The target is lactoylglutathione lyase from Serratia, an enzyme that helps detoxify methylglyoxal. The site combines a helix bearing both hydrophobic and charged side chains with neighbouring strands and loops, and a 74-residue helical minibinder lies against it.

Target sequence: MPPFSLKNIDHVVLRVCDPAKSLLFYTRTLGCEIARQRPDLGLVHLRAGSAMIDLVDVNGTLGKQGGEPPDPRRQNVDHVCLRIDPFNEEDLLAYLRSQGIDAARAETRYGAEGEGPSIYLSDPDGNRVELKGPAQ

Starting binder: QSEEEKKYFIKRMKQFKQDIKELKEEAEENGEDEEELMEDIGLILILAFWAFSDFYGRKPNDEDKEKVAKFVLQ

Backbone model:
């Protein structure tokens, strides 16, 4: 038994080829907020509700340590799920289409709160993102 | 300010310029709202000012901001 208890995922760090495009996607399109920036490291911290998504420039100091840029055909992380509220499938699909994103209709998926509706999309680097509504 | 830091700074500034160019082209093709385009460009300018601050070790003054904006917006 470990001498600690897990509380939650605190943050995820994504490697990105074009920090400005990724920043626009996660802030303007998805609604994350800039919490902090470390341009010396090529890193931006974004708040996604109670957790964080960090973007690291593959050409910056930290990003170079990870080697080659992201390749959607050789993903290590299959996707990241963001819990959103409210979740209205028709409104969400219409919004995403207005942003140039064609997503498939919602599917029921299991997660931390149980079964709920989910829609998938991709960020500018091909990192898969799941938008998940409340458990049903 | 090492040669590696200078190369990274220049690469970032050139990338910001290209990103803004692409945003303008996409907005024209899609007929997007000019206010939304300017807000997106504004966010990229903030990144450019942060890159300036990191490279020069100080915040940009008004003259610095004009030079940065002139470079990335052209």
């Amino acid at each position: 038994m470990p001498p600690f208890s897990l509380k939650n995922i605190d943050h995820v760090v994504l490697r990105v080829c074009d920090p400005a495009k990724s920043l626009l996607f996660y802030t303007r399109t998805l609604g994350c907020e800039i919490a902090r920036q470390r341009p010396d490291l090529g890193l931006v911290h974004l708040r996604a509700g109670s957790a964080m998504i960090d973007l690291v420039d593959v050409n910056g100091t930290l990003g170079k340590q990870g080697g080659e840029p992201p390749d959607p055909r050789r993903q290590n992380v299959d996707h990241v799920c963001l819990r959103i509220d409210p979740f209205n499938e028709e409104d969400l699909l219409a919004y995403l289409r207005s942003q140039g994103i064609d997503a498939a209709r919602a599917e029921t998926r299991y997660g931390a709160e149980g079964e709920g509706p989910s829609i998938y999309l991709s960020d500018p680097d091909g990192n898969r993102v799941e938008l998940k509504g409340p458990a049903q | 300010q090492s040669e590696e830091e200078k190369k990274y700074f220049i690469k970032r500034m050139k990338q910001f310029k290209q990103d803004i160019k692409e945003l303008k082209e996409e907005a024209e093709e899609n007929g997007e709202d000019e206010e939304e385009l300017m807000e997106d460009i504004g966010l990229i300018l903030i990144l450019a000012f942060w890159a300036f601050s990191d490279f020069y070790g100080r915040k940009p003054n008004d003259e610095d901001k004009e030079k940065v904006a002139k470079f990335v917006l052209q």

All structures and binding outcomes here come from computation, not from experiment. Each step edits the parent sequence, meaning the best design so far, and is compared with it. Residues belong to the binder unless marked as the target's.

Q: What does Q15R/E36G/A51Q/D54N do to the starting binder?

A: Predicted affinity rises, and all four edits carry forward. On helix 1, R15 keeps the glutamine's hydrogen bond to the backbone of target C17 and its packing on target D18. On helix 2, G36 makes a backbone hydrogen bond to target R28, and Q51 grazes target P39. N54 still packs on target P39 and D40, giving up a hydrogen bond but removing a negative charge beside that aspartate. Less repulsion may help, though no edit is isolated.

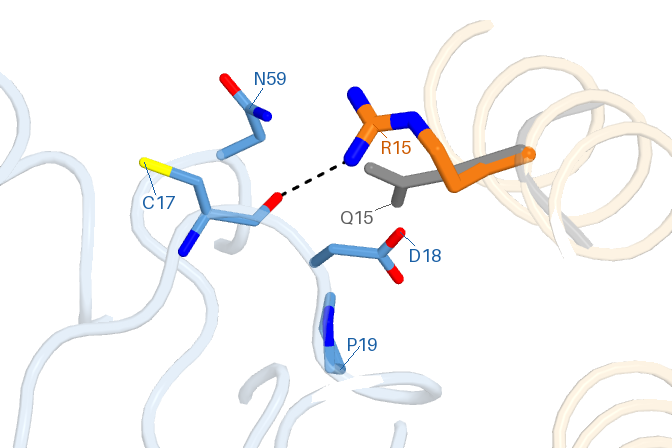
Q15R beside target C17, D18, P19 and N59, with the old side chain gray, the new one orange and target residues blue. In every panel, a dashed line is a polar contact in that particular model; the discussion ignores those that don't recur across predictions.

Q: How does R12K/R15K/E39Y/L43I fare?

A: It is predicted to bind far worse, so the parent sequence stays. The model cannot place this variant reliably. Lysine keeps the charge at 12 and 15 but lacks arginine's broad hydrogen-bonding group, tyrosine cannot form E39's salt bridge to target R28, and isoleucine reshapes the side chain lying on target L24 and R28. Any of these could contribute.

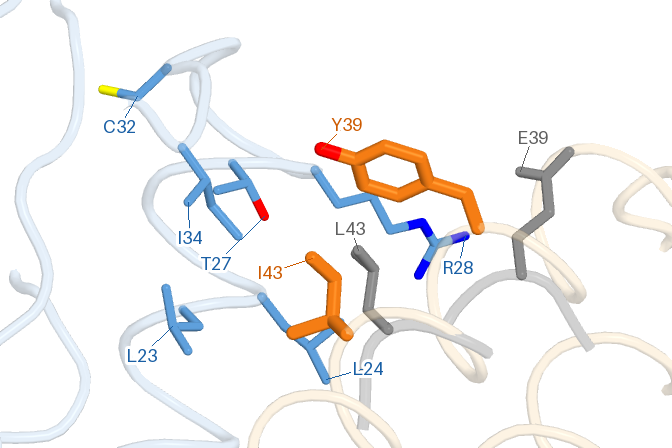
L43I and E39Y near target L23, L24, T27 and R28.

Q: What happens with R12S/G36E?

A: The pair is predicted to improve binding and is kept. S12 gives up arginine's packing on target P19, and the restored E36 only brushes target R28 and Q99. Elsewhere, D19 gains packing on target A20 and I44 on target L24, while R15 now lies on target P19 and forms a salt bridge with target D57. Glutamate favors helices more than glycine does, which may help the binder settle.

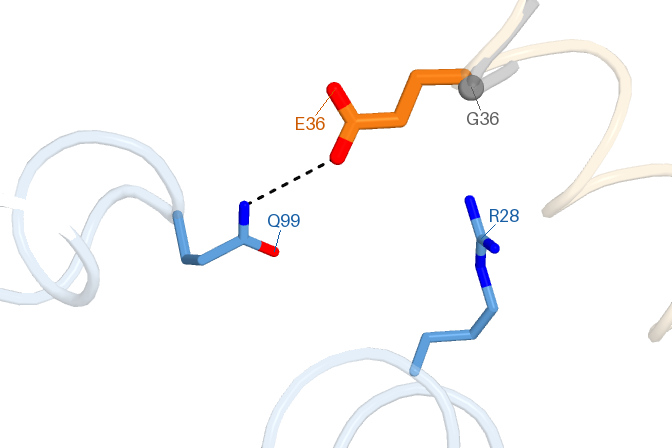
G36E with target R28 and Q99.

Q: What is the effect of R15H/D19E/D40L/L43F?

A: Predicted affinity falls sharply, and the edits are dropped. No dependable bound structure emerges. Histidine is shorter than R15 and mostly neutral, while leucine cannot replace D40's salt bridge to target R28. Larger side chains at 19 and 43 may also crowd the target's helix.

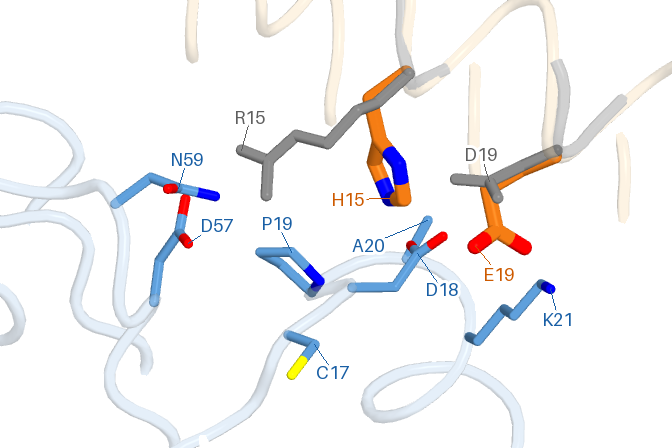
R15H and D19E, laid onto the earlier design's pose, near target C17, D18, K21 and D57.

Q: How does R15L/D19E/L43W compare?

A: It also underperforms in silico by a wide margin and is discarded. Its placement is uncertain, but D40 is intact here, so sparing that residue is not enough. Leucine cannot make R15's polar bonds, and tryptophan is much bulkier than the L43 that fits against target L23 and L24.

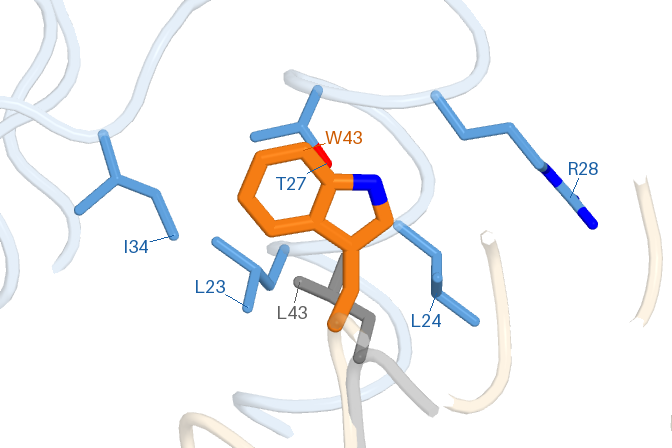
L43W facing target L23, L24, T27, R28 and I34.

Q: What follows from Y8W/R15Y/E22D/W50Y?

A: Binding is predicted to be much worse, leaving the parent sequence in place. With no trustworthy pose, only the old contacts offer clues. Y8 hydrogen-bonds to target D57 and packs on target N59 and G60, and tryptophan lacks its hydroxyl. Position 15 loses its charge, aspartate shortens the reach to target K21, and tyrosine offers target I34 and Q37 a smaller ring than W50 did.

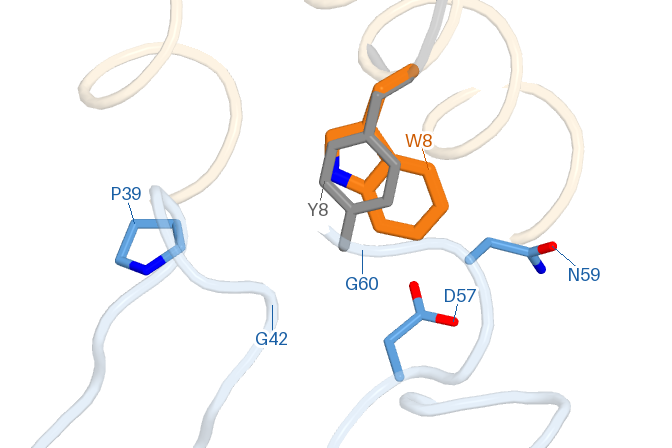
Y8W, laid onto the earlier design's pose, beside target D57, N59 and G60.

Q: Where does Y8N/E22M/L23E/E39Y lead?

A: To a large fall in predicted affinity, so nothing is kept. The binding arrangement is unresolved. Asparagine cannot cover the surface that Y8's ring did, salt bridges to target K21 and R28 lose their acidic partners, and E23 brings a charge to a position that touched hydrophobic target L24. These effects cannot be separated.

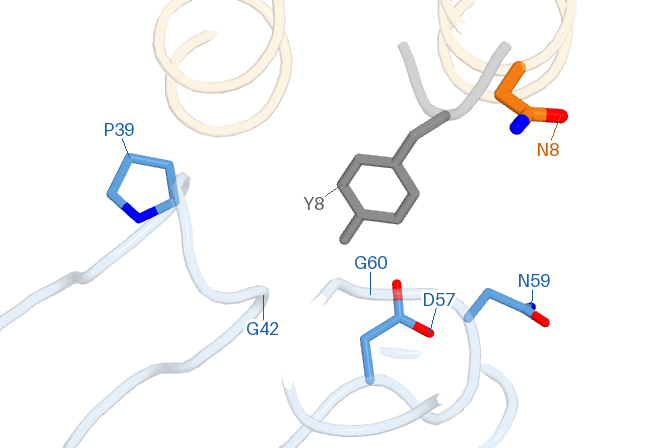
Y8N near target D57, N59 and G60.

Q: What does K11R/D19S do?

A: It is predicted to impair binding and is set aside. R11 preserves lysine's hydrogen bond and packing with target N59. S19 replaces an unfavorable charge pairing with a hydrogen bond to target D18, but stops packing on target A20 and K21. E22 also ends up near the like charge of target D18. The lost packing and new repulsion may outweigh the gain.

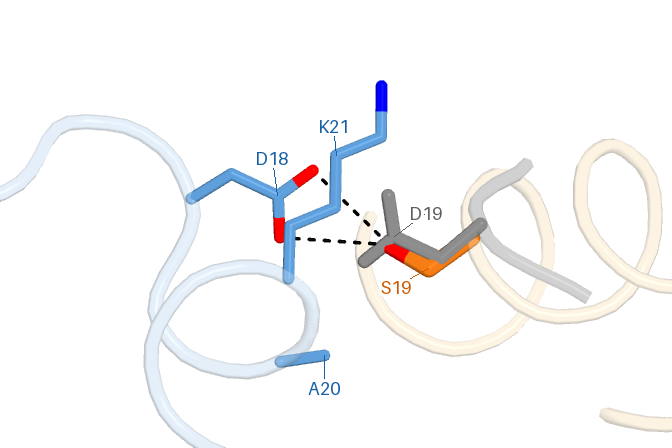
D19S with target D18, A20 and K21.

Q: And K11N/D19T?

A: Predicted affinity is about level, and the parent sequence is retained. T19 hydrogen-bonds to target D18 while still packing on target A20 and K21, perhaps thanks to the methyl group that serine lacks. The shorter N11 loses touch with target N59. A gain and a loss may cancel, or both may be small.

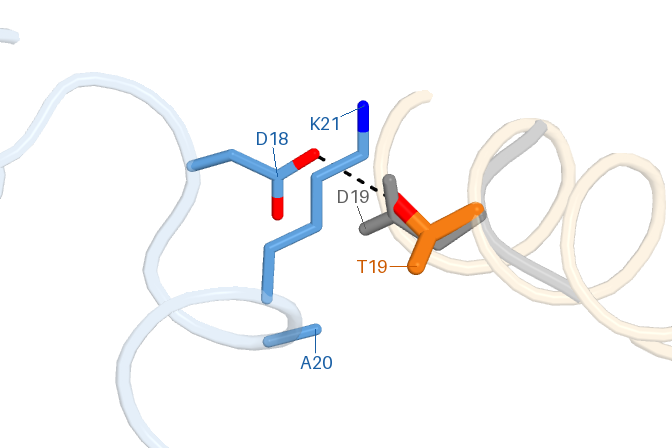
D19T with target D18, A20 and K21.

Q: How does R15Q/E36Q/D40Y/L43P perform?

A: It is predicted to bind far worse and is rejected. The model finds no convincing placement. Glutamine at 15 supported an interface in the starting binder, so suspicion falls more on helix 2. There, proline can disrupt the backbone at a packing position, and tyrosine removes D40's pairing with target R28.

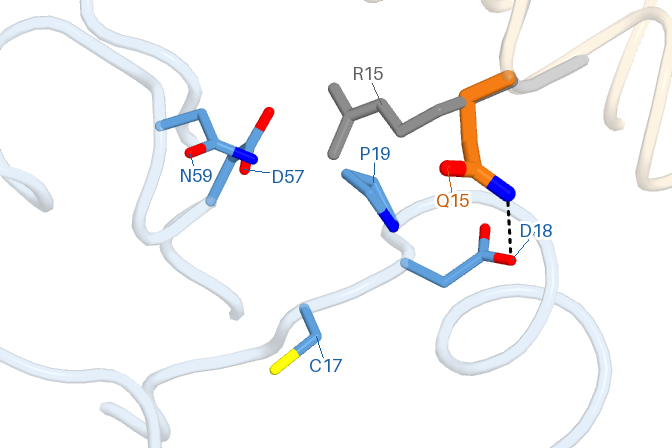
R15Q near target C17, D18, P19 and D57.

Q: What comes of E39L/I44M?

A: Predicted affinity drops steeply, and neither edit survives. The bound position becomes unclear. Leucine removes a salt bridge to target R28, while long, flexible methionine replaces a compact isoleucine resting on target A20 and L24. That hydrophobic spot may demand a particular shape, though either edit could be responsible.

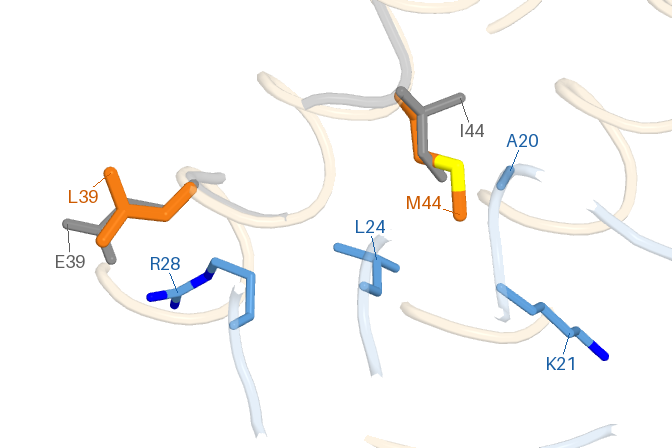
I44M and E39L beside target A20, K21, L24 and R28.

Q: What is the result of D19Y/E22I?

A: The variant underperforms in silico and is not kept. Y19 packs on target A20, K21 and L24, but binder L23 loses its own contact with target L24. I22 makes no lasting contact where glutamate had a salt bridge to target K21. The ring may merely displace existing packing while a useful charge pair disappears.

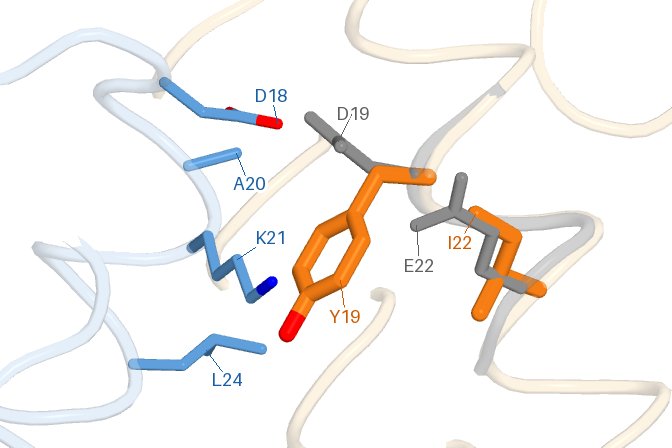
D19Y and E22I near target D18, A20, K21 and L24.

Q: How does L23Y/E39D/I44V turn out?

A: It is predicted to impair binding severely, so the parent sequence stands. No reliable complex is modelled. Tyrosine enlarges one side chain touching target L24, valine shrinks another, and aspartate has less reach toward target R28. The fit around the target's helix may be sensitive to size.

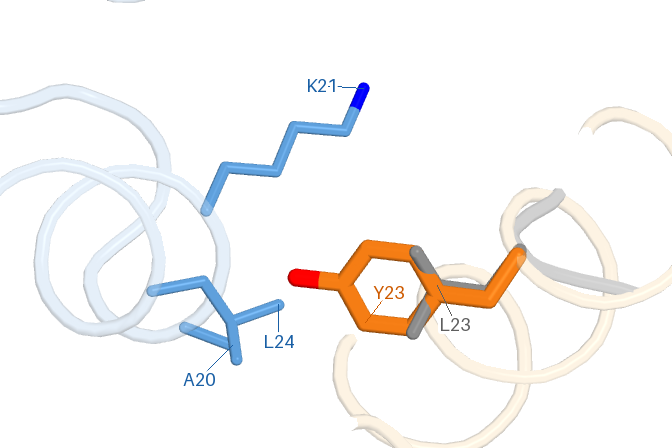
L23Y, laid onto the earlier design's pose, by target A20, K21 and L24.

Q: What does N30L/E39K do?

A: It outperforms the parent sequence in silico, and both edits carry forward. K39 still packs on target R28, although a salt bridge has become a meeting of like charges. Meanwhile, E36 gains a salt bridge to that arginine, so lysine may encourage a better pairing with this neighbouring acid. L30, like the asparagine before it, has no stable target contact here, but it could help by favoring the helix.

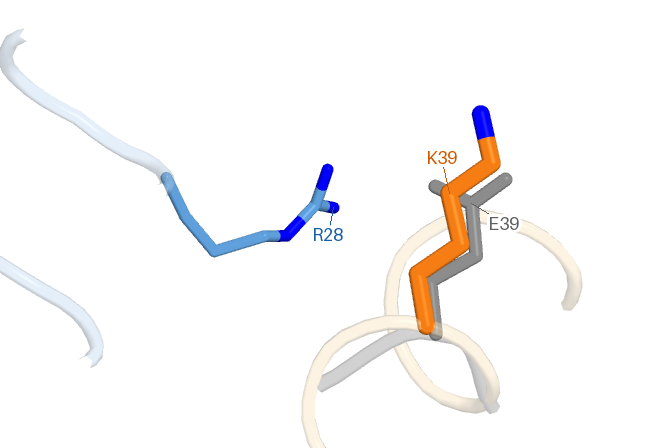
E39K beside target R28.

Q: What happens with E4V/L23F?

A: The design is predicted to bind much worse and is dropped. Its pose is too uncertain to interpret. Valine removes E4's salt bridge to target K64, and phenylalanine puts a rigid ring where leucine met target L24. Crowding would fit the earlier L23Y variant too, but neither aromatic edit is isolated.

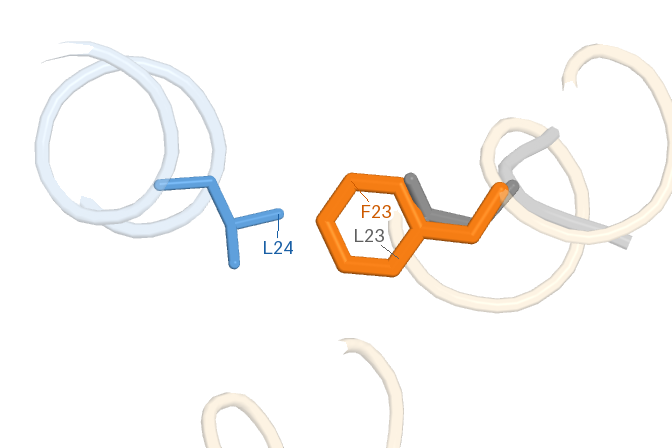
L23F, laid onto the earlier design's pose, next to target L24.

Q: What is the effect of D19E/K39E?

A: Predicted affinity falls a long way, and the parent sequence keeps D19 and K39. E39 regains its salt bridge to target R28, but E36 loses both its salt bridge and its backbone hydrogen bond there, and W50 loses packing on target P39. E19 adds contact with target K21 yet remains near the like charge of target D18. This suggests E36 is the better partner for target R28, although D19E appears only in heavily losing variants and may share the blame.

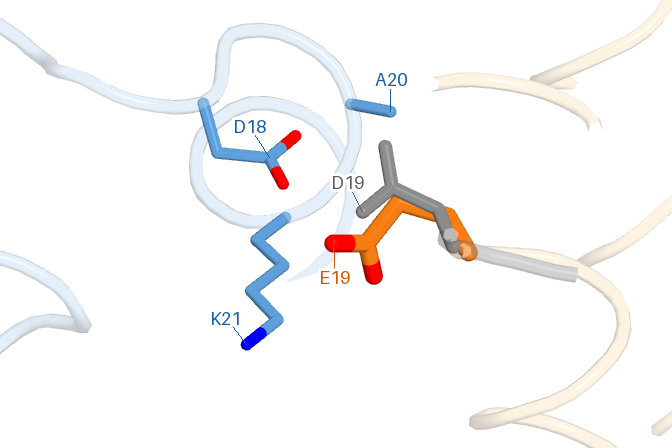
D19E with target D18, A20 and K21.

Q: How does E26L/E32Q/V72L fare?

A: It is predicted to bind better, and all three edits are kept. Position 26 on helix 1, position 32 in a loop and position 72 on helix 3 have no persistent target contacts before or after. The contacts therefore do not explain the gain, which might come from the binder's own packing or reduced negative charge.

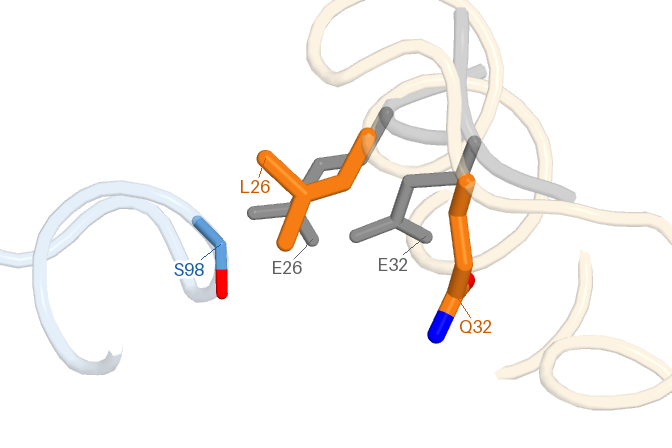
E32Q and E26L with target S98.

Q: What does L23Q/I46L do?

A: Predicted affinity rises, and both edits are adopted. Q23 keeps the packing on target L24, showing that a neutral polar side chain can serve here. L46 lightly touches target I34, where isoleucine had no regular contact, while L43 loses packing on target L23. These small shifts do not clearly account for the improvement.

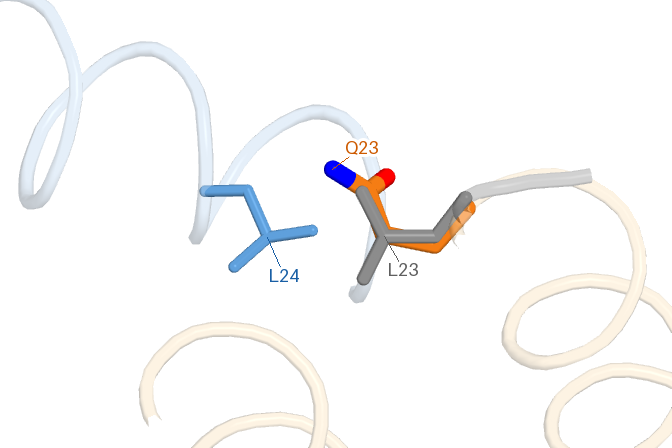
L23Q against target L24.

That variant is the best overall, predicted to bind far better than the start and with a confidently modelled interface. It carries Q15R/A51Q/D54N, R12S, N30L/E39K, E26L/E32Q/V72L and L23Q/I46L, with E36G reversed. In this complex, L30 also packs on target Q99 and G100.

Final binder: QSEEEKKYFIKSMKRFKQDIKEQKELAEELGQDEEELMKDIGLILLLAFWQFSNFYGRKPNDEDKEKVAKFLLQ

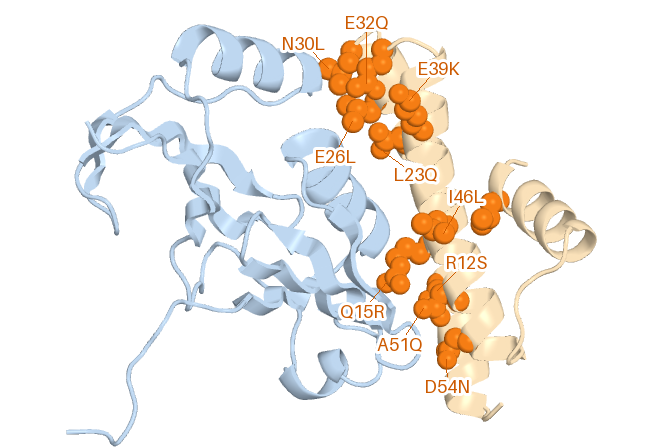
The final complex, with the target pale blue, the binder pale orange and side chains that differ from the start as orange spheres.

The predictions favor a hydrophobic centre of F16, L43, I44 and L47 over target A20, L23 and L24, with leucine or glutamine at 23 and the large W50 ring on target I34, Q37, P39 and V44. Around it, they favor Y8's hydroxyl and R15's positive charge at target D57, a long hydrogen-bond donor at 11 for target N59, and glutamates at 4 and 22 for target K64 and K21. Target R28 appears best served by acidic E36 and D40 with lysine at 39, and target D40 by neutral N54.

The predictions disfavor variants that reshape 43 or 44, put aromatics at 23, replace Y8, R15 or D40, or lengthen D19 to glutamate. Because the edits came in groups, these preferences apply most firmly to the combinations tried.